# Shaping a minibinder against a thioredoxin family protein

An arginine on a target helix, flanked in sequence by lysines, meets several binder side chains at once. It belongs to a thioredoxin family protein from Bacteroidota, and our 63-residue minibinder lies across that helix and another nearby. All structures and outcomes here are computed, not measured.

Target sequence: MIFNEASRHFSYPGFLDYAAQEVALNESRPERIADPKYAHYTKLNFQRMKRWDKTFVPDEQIIEQLKTAGPQEWWVITEAWCGDSAQNLPVIAALAREAGIPLHIVLRDENPGIMDQFLTNGSKSIPILVSFDQQGQQLFRWGPRPAAAQLLMEDWKANPAGRDFEAFELEMHRWYTENKGKDTQAAILDLV

Starting binder: MFDFDDDDDPDDLYDQFQDLMEAFNDSGPTDETVEAALEIVAKFGNTDEDMADYLMRLLEDWA

Binder helix 1 faces the target's K50, R51 and K54 with acidic side chains, while helix 3 rests against the target's L44, L170 and H173. Each step alters the incumbent, the best design so far, and is compared with it.

## Step 1: L58K

The binder's L58, in helix 3, packs against target L170 and H173. L58K is predicted to render the binder far less potent. No reliable pose emerges, probably because lysine brings a charge into a nonpolar contact. The starting design remains the incumbent.

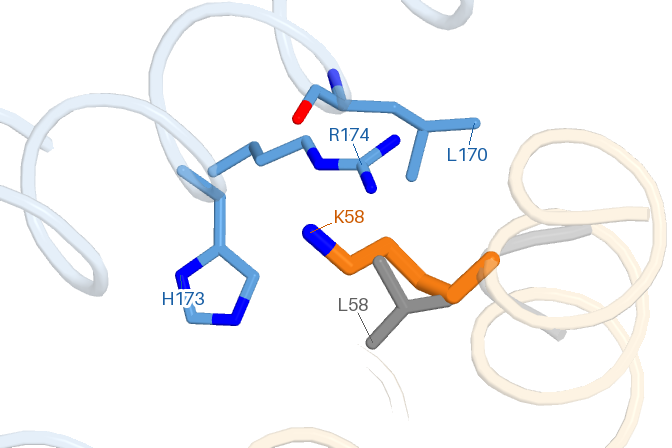
L58K overlaid on the earlier pose near target L170, H173 and R174, with the old side chain gray, the new one orange and target residues blue. Here and below, any dashes link polar atoms that lie close in one sampled model; the description keeps to bonds found in a majority of the models.

## Step 2: D11E/D26E

In helix 1, D11 hydrogen-bonds to target Q47 and forms a salt bridge with K50; D26 has no steady partner. When D11E/D26E is applied, binding is expected to strengthen. E11 packs on target K50 and K54 and moves its salt bridge to K54, while E26 stays free. Glutamate's longer reach may help, though neither substitution is tested alone. Both are carried forward.

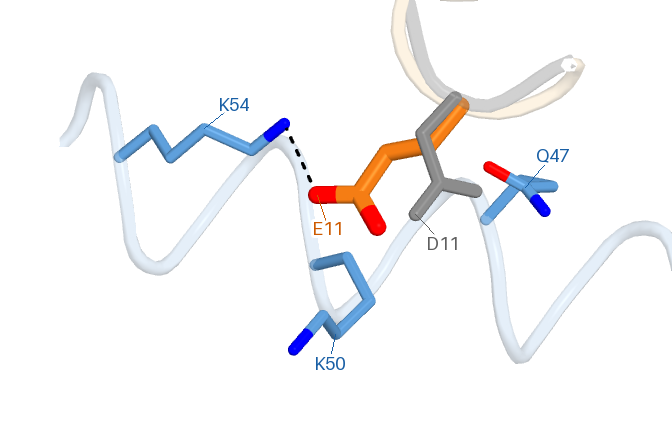
D11E with target Q47, K50 and K54.

## Step 3: E11H/Q18T

E11 pairs with target K54, and Q18, further along helix 1, packs on target R51 and hydrogen-bonds to H173. In the prediction, E11H/Q18T seems to hurt binding badly. H11 touches target Q47 and K50 but forms no salt bridge, and the shorter T18 keeps R51 but misses H173. Either loss could be responsible, and the incumbent stays.

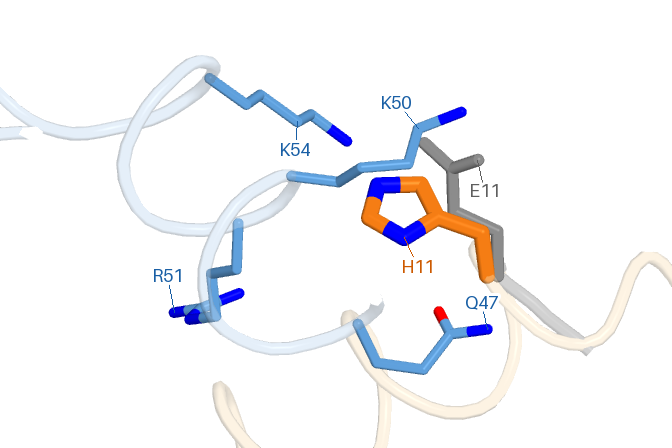
E11H with target Q47, K50, R51 and K54.

## Step 4: E11Q/D19Y/N25Q

Along helix 1, E11 and D19 form salt bridges with target K54 and R51 respectively, and N25 hydrogen-bonds to target R174. The computed takeaway for E11Q/D19Y/N25Q is that binding deteriorates sharply. The binder adopts a different pose, where none of the new residues has a steady partner. Removing acids that face a basic surface is a plausible cause. The variant is dropped.

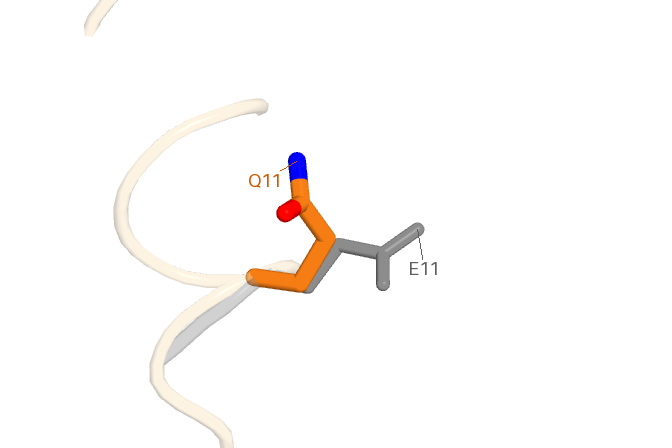
E11Q with the old binder overlaid on the new pose, where no target residue is near enough to draw.

## Step 5: W62F

W62, near the end of helix 3, lies against target H173, R174 and T177. W62F renders the binder much less potent in the model. F62 retains only R174, which suggests that a single ring covers too little of the surface spanned by tryptophan. W62 stays.

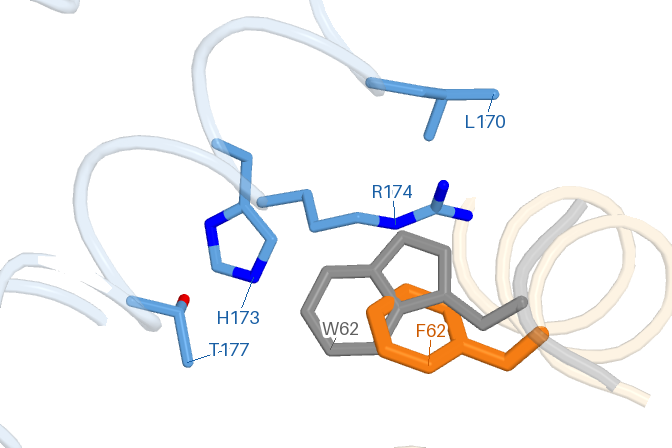
W62F with target L170, H173, R174 and T177.

## Step 6: Q18M

Q18 packs on target R51 and hydrogen-bonds to H173. With Q18M, contact with the target is predicted to strengthen. M18 packs on both residues; meanwhile binder Y54 gains packing on target E169 and H173 and a hydrogen bond to H173, and W62 loses touch with that histidine. A flexible, nonpolar chain apparently suits the space between the target helices better than an amide. M18 joins the incumbent.

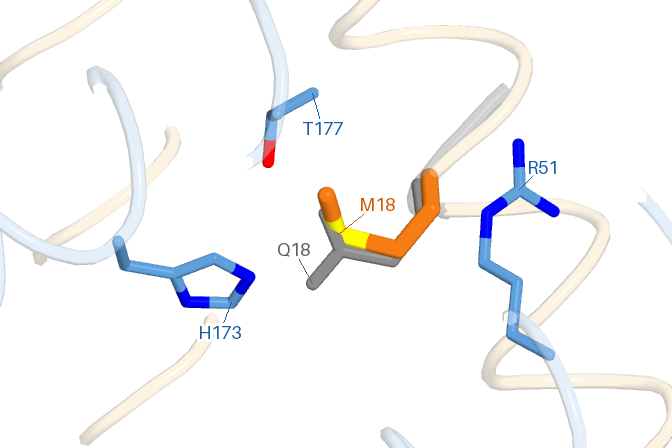
Q18M with target R51, H173 and T177.

## Step 7: D15W/Y54V

D15, in helix 1, forms salt bridges with target R51 and K54. The binder's Y54, in helix 3, packs on target H40, L44, E169, L170 and H173 and hydrogen-bonds to R48, E169 and H173. D15W/Y54V seems very harmful to predicted binding, and no dependable pose is found. Valine lacks tyrosine's reach and hydroxyl, and tryptophan may crowd R51, but their effects cannot be separated. Neither is kept.

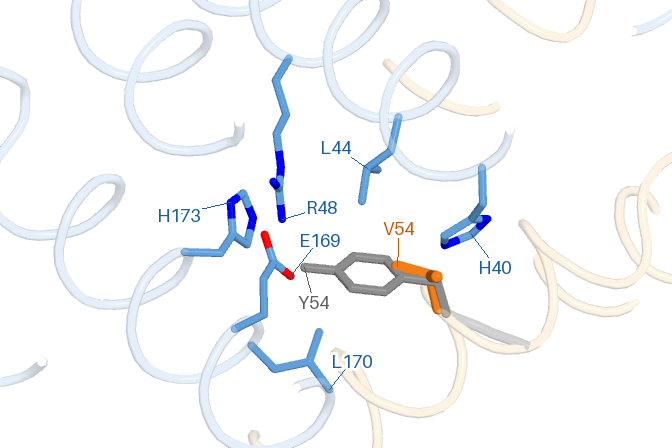
Y54V with target H40, L44, R48, E169, L170 and H173.

## Step 8: M18Y/E22F/R57K

M18 rests on target R51 and H173. One turn on, E22 pairs with target R51 and K180 and touches T177, while R57 in helix 3 pairs with target E166 and touches L170. For M18Y/E22F/R57K, modelled binding deteriorates severely, leaving no credible pose. Lysine preserves the charge at 57, so the bulky rings and the lost acid are likelier causes, though unproven. The incumbent stands.

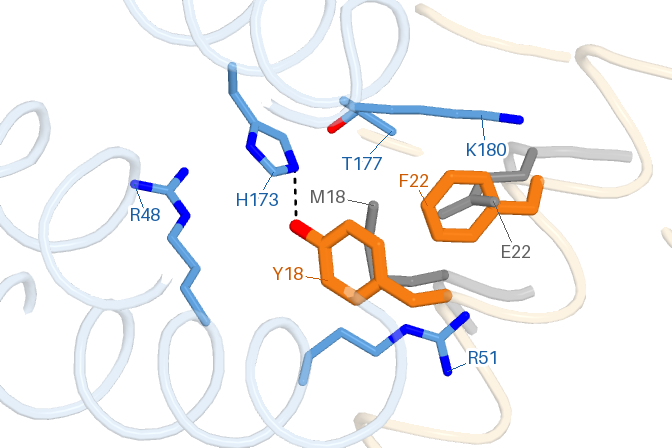
M18Y and E22F with target R48, R51, H173, T177 and K180.

## Step 9: D61V

D61, in helix 3, has a backbone hydrogen bond with target R174. D61V leaves the binder's predicted potency about the same. V61 keeps that bond and adds packing on target L170 and E171, and M18 reaches target T177. The contacts do not explain why this brings no gain. The substitution is not adopted here.

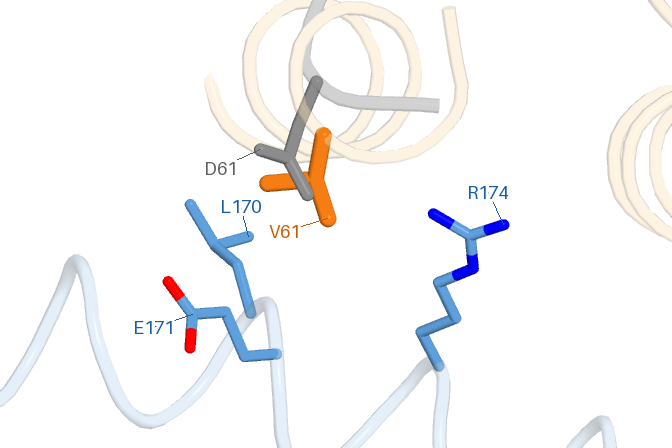
D61V with target L170, E171 and R174.

## Step 10: Y14F/M51I/D61F

Y14, in helix 1, packs on target Q47, R48 and R51. In helix 3, the binder's M51 touches target K43 and L44, and D61 has its backbone bond to R174. When Y14F/M51I/D61F is applied, modelled binding persists essentially unchanged. F14 keeps the old partners and adds L44, I51 keeps its own, and F61 packs on L170, E171 and R174. These positions seem to tolerate related or nonpolar side chains, although binder D48 now nears the like-charged target E27, which could mask a gain. The incumbent is retained.

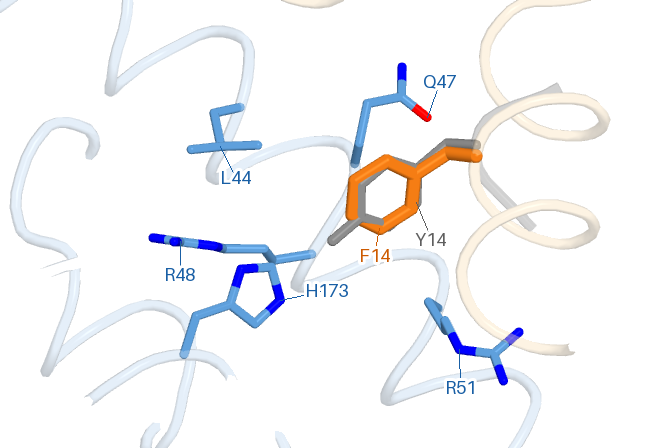
Y14F with target L44, Q47, R48, R51 and H173.

## Step 11: D15N/N25S/D61V

D15 pairs with target R51 and K54, N25 now hydrogen-bonds to target E178, and D61 has its backbone bond to R174. D15N/N25S/D61V seems to help binding, as computed. N15 hydrogen-bonds to R51 in place of the salt bridges, S25 both bonds to and packs on E178, and V61 packs on L170 and R174. M18 gains target T177, while E11 loses K54, so that salt bridge appears dispensable.

D61V alone made little difference, which points to the helix 1 changes or to the combination. All three are carried forward.

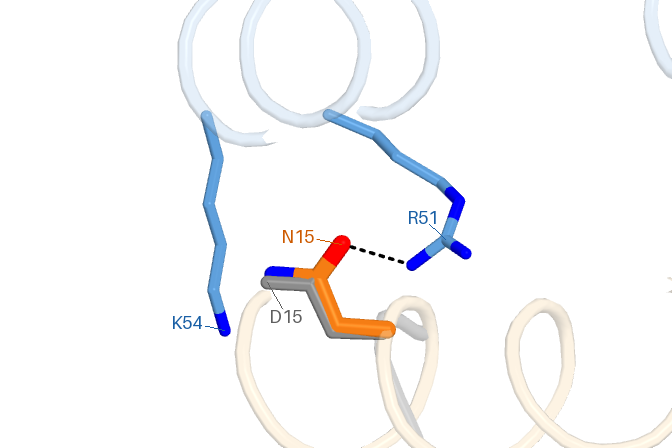
D15N with target R51 and K54.

## Step 12: D19S/E22M/R57D

D19 and E22 both pair with target R51, E22 also with K180, and R57 with target E166. The predicted takeaway for D19S/E22M/R57D is a steep loss of binding. No convincing pose remains. Neutralizing the acids and setting an aspartate opposite E166 probably spoils the charge match on both binder helices. The variant is discarded.

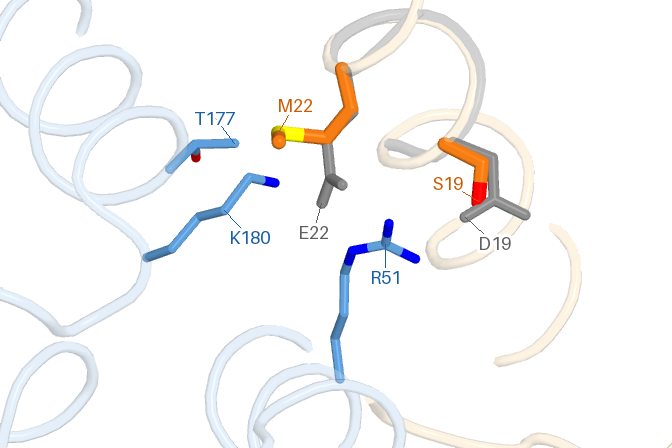
E22M and D19S overlaid on the earlier pose near target R51, T177 and K180.

## Step 13: D50P

The binder's D50, in helix 3, only grazes target H40. D50P renders the binder neither more nor less potent in the prediction. P50 packs on H40. Proline is often tolerated near the start of a helix, and this peripheral contact seems to count for little. D50 stays.

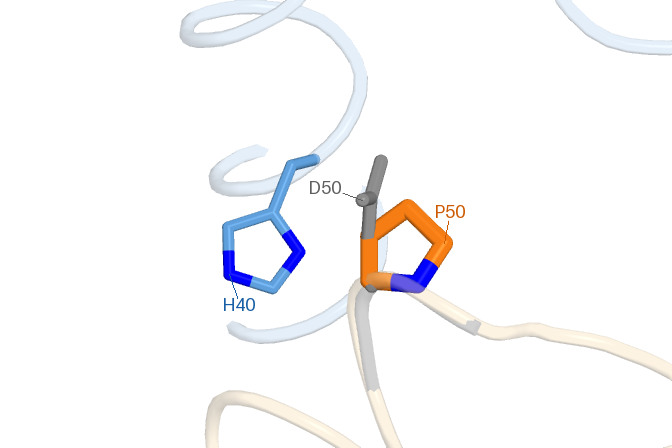
D50P with target H40.

## Step 14: Y14V

Y14 packs on target Q47, R48 and R51 and, in this incumbent, hydrogen-bonds to H173. With Y14V, binding is expected to weaken. V14 merely brushes Q47; E11 also loses target K50, and M18 loses H173 and T177, although V61 gains E171. Since phenylalanine was tolerated in step 10, the ring probably matters more than the hydroxyl. Y14 is retained.

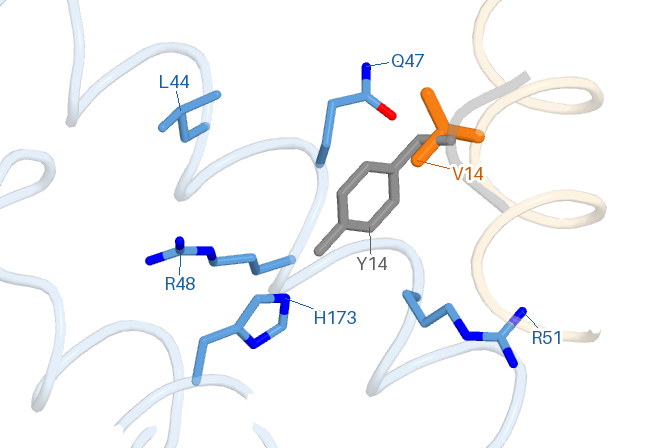
Y14V with target L44, Q47, R48, R51 and H173.

## Step 15: D19H/E22K/R57H

D19 and E22 supply the acids beside target R51 and K180, and R57 the base beside target E166. D19H/E22K/R57H seems to damage modelled binding greatly, yielding no trustworthy pose. K22 would face positive charges, and the mostly neutral histidines are poor replacements in salt bridges, though no single change can be blamed. The incumbent holds.

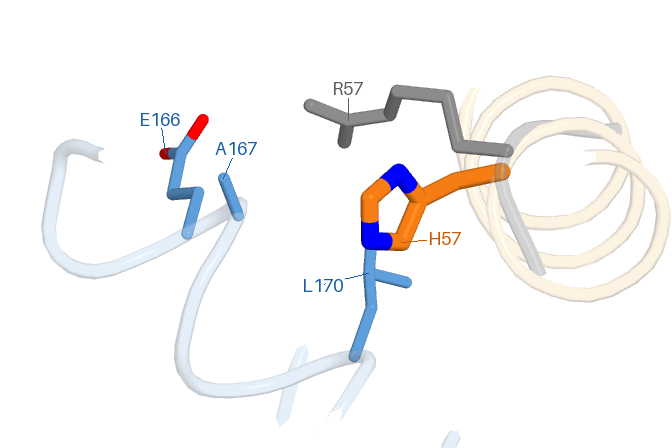
R57H overlaid on the earlier pose near target E166, A167 and L170.

## Step 16: Y54L/R57Q/L58F

In helix 3, Y54, R57 and L58 all touch target L170; Y54 also hydrogen-bonds to target R48, E169 and H173, and R57 pairs with E166. For Y54L/R57Q/L58F, predicted binding deteriorates drastically, and the model finds no settled pose. The likely cost is losing the hydroxyl and the charge while reshaping the packing around L170. None is kept.

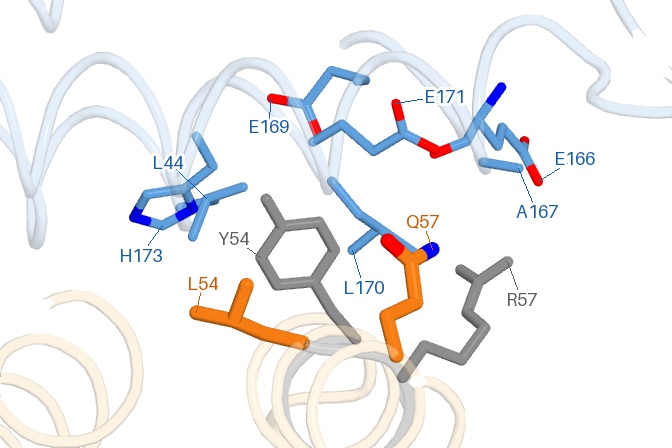
Y54L and R57Q overlaid on the earlier pose near target L44, E166, E169, L170 and H173.

## Step 17: A23D

A23, in helix 1, makes no lasting target contact. A23D leaves expected potency about where it was. D23 finds no partner either, suggesting that extra negative charge offers little without a base in reach. The incumbent is unchanged.

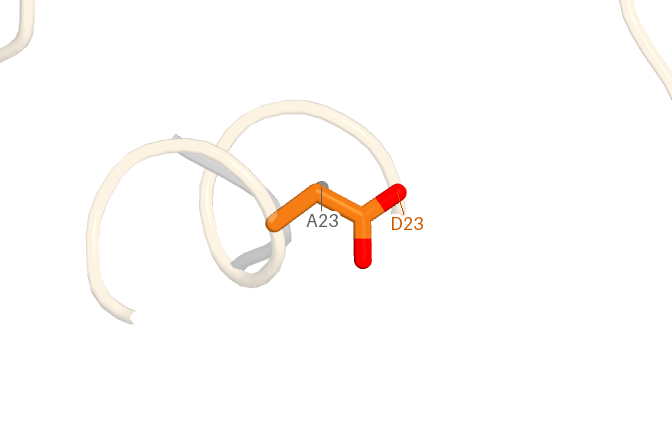
A23D, with no target residue close enough to draw.

## The resulting design

The best design is the incumbent from step 11, carrying D11E/D15N/Q18M/N25S/D26E/D61V. It is predicted to bind far better than the start, with a confidently modelled interface.

Final binder: MFDFDDDDDPEDLYNQFMDLMEAFSESGPTDETVEAALEIVAKFGNTDEDMADYLMRLLEVWA

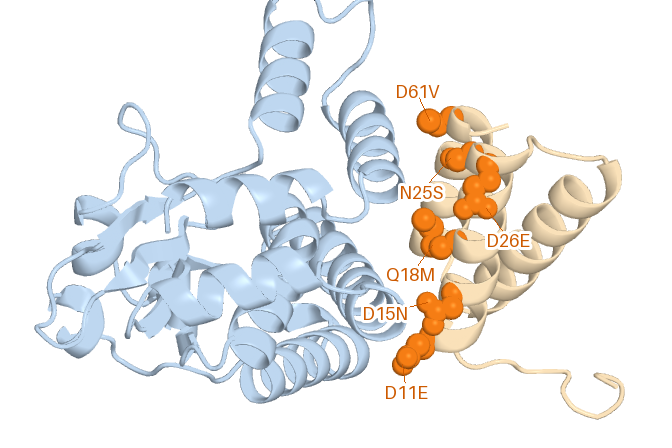
The final complex, with the target pale blue, the binder pale orange and side chains that differ from the start as orange spheres.

## What this target wants

The predictions favor a well-packed center: an aromatic ring at binder position 14 against target Q47, R48 and R51, methionine at 18 between R51 and H173, leucine at 58 on L170 and H173, and tryptophan at 62 over R174 and T177. Single substitutions support each choice.

They also favor tyrosine at binder position 54, acids at 19 and 22 facing target R51 and K180, and arginine at 57 facing target E166, although these were only changed in combinations. Binder E11, N15 and S25 likewise arrived with other substitutions, and positions 23, 50 and 61 appear tolerant. What the predictions disfavor is shrinking the aromatic residues, placing a charge at 58, or stripping several salt bridges at once.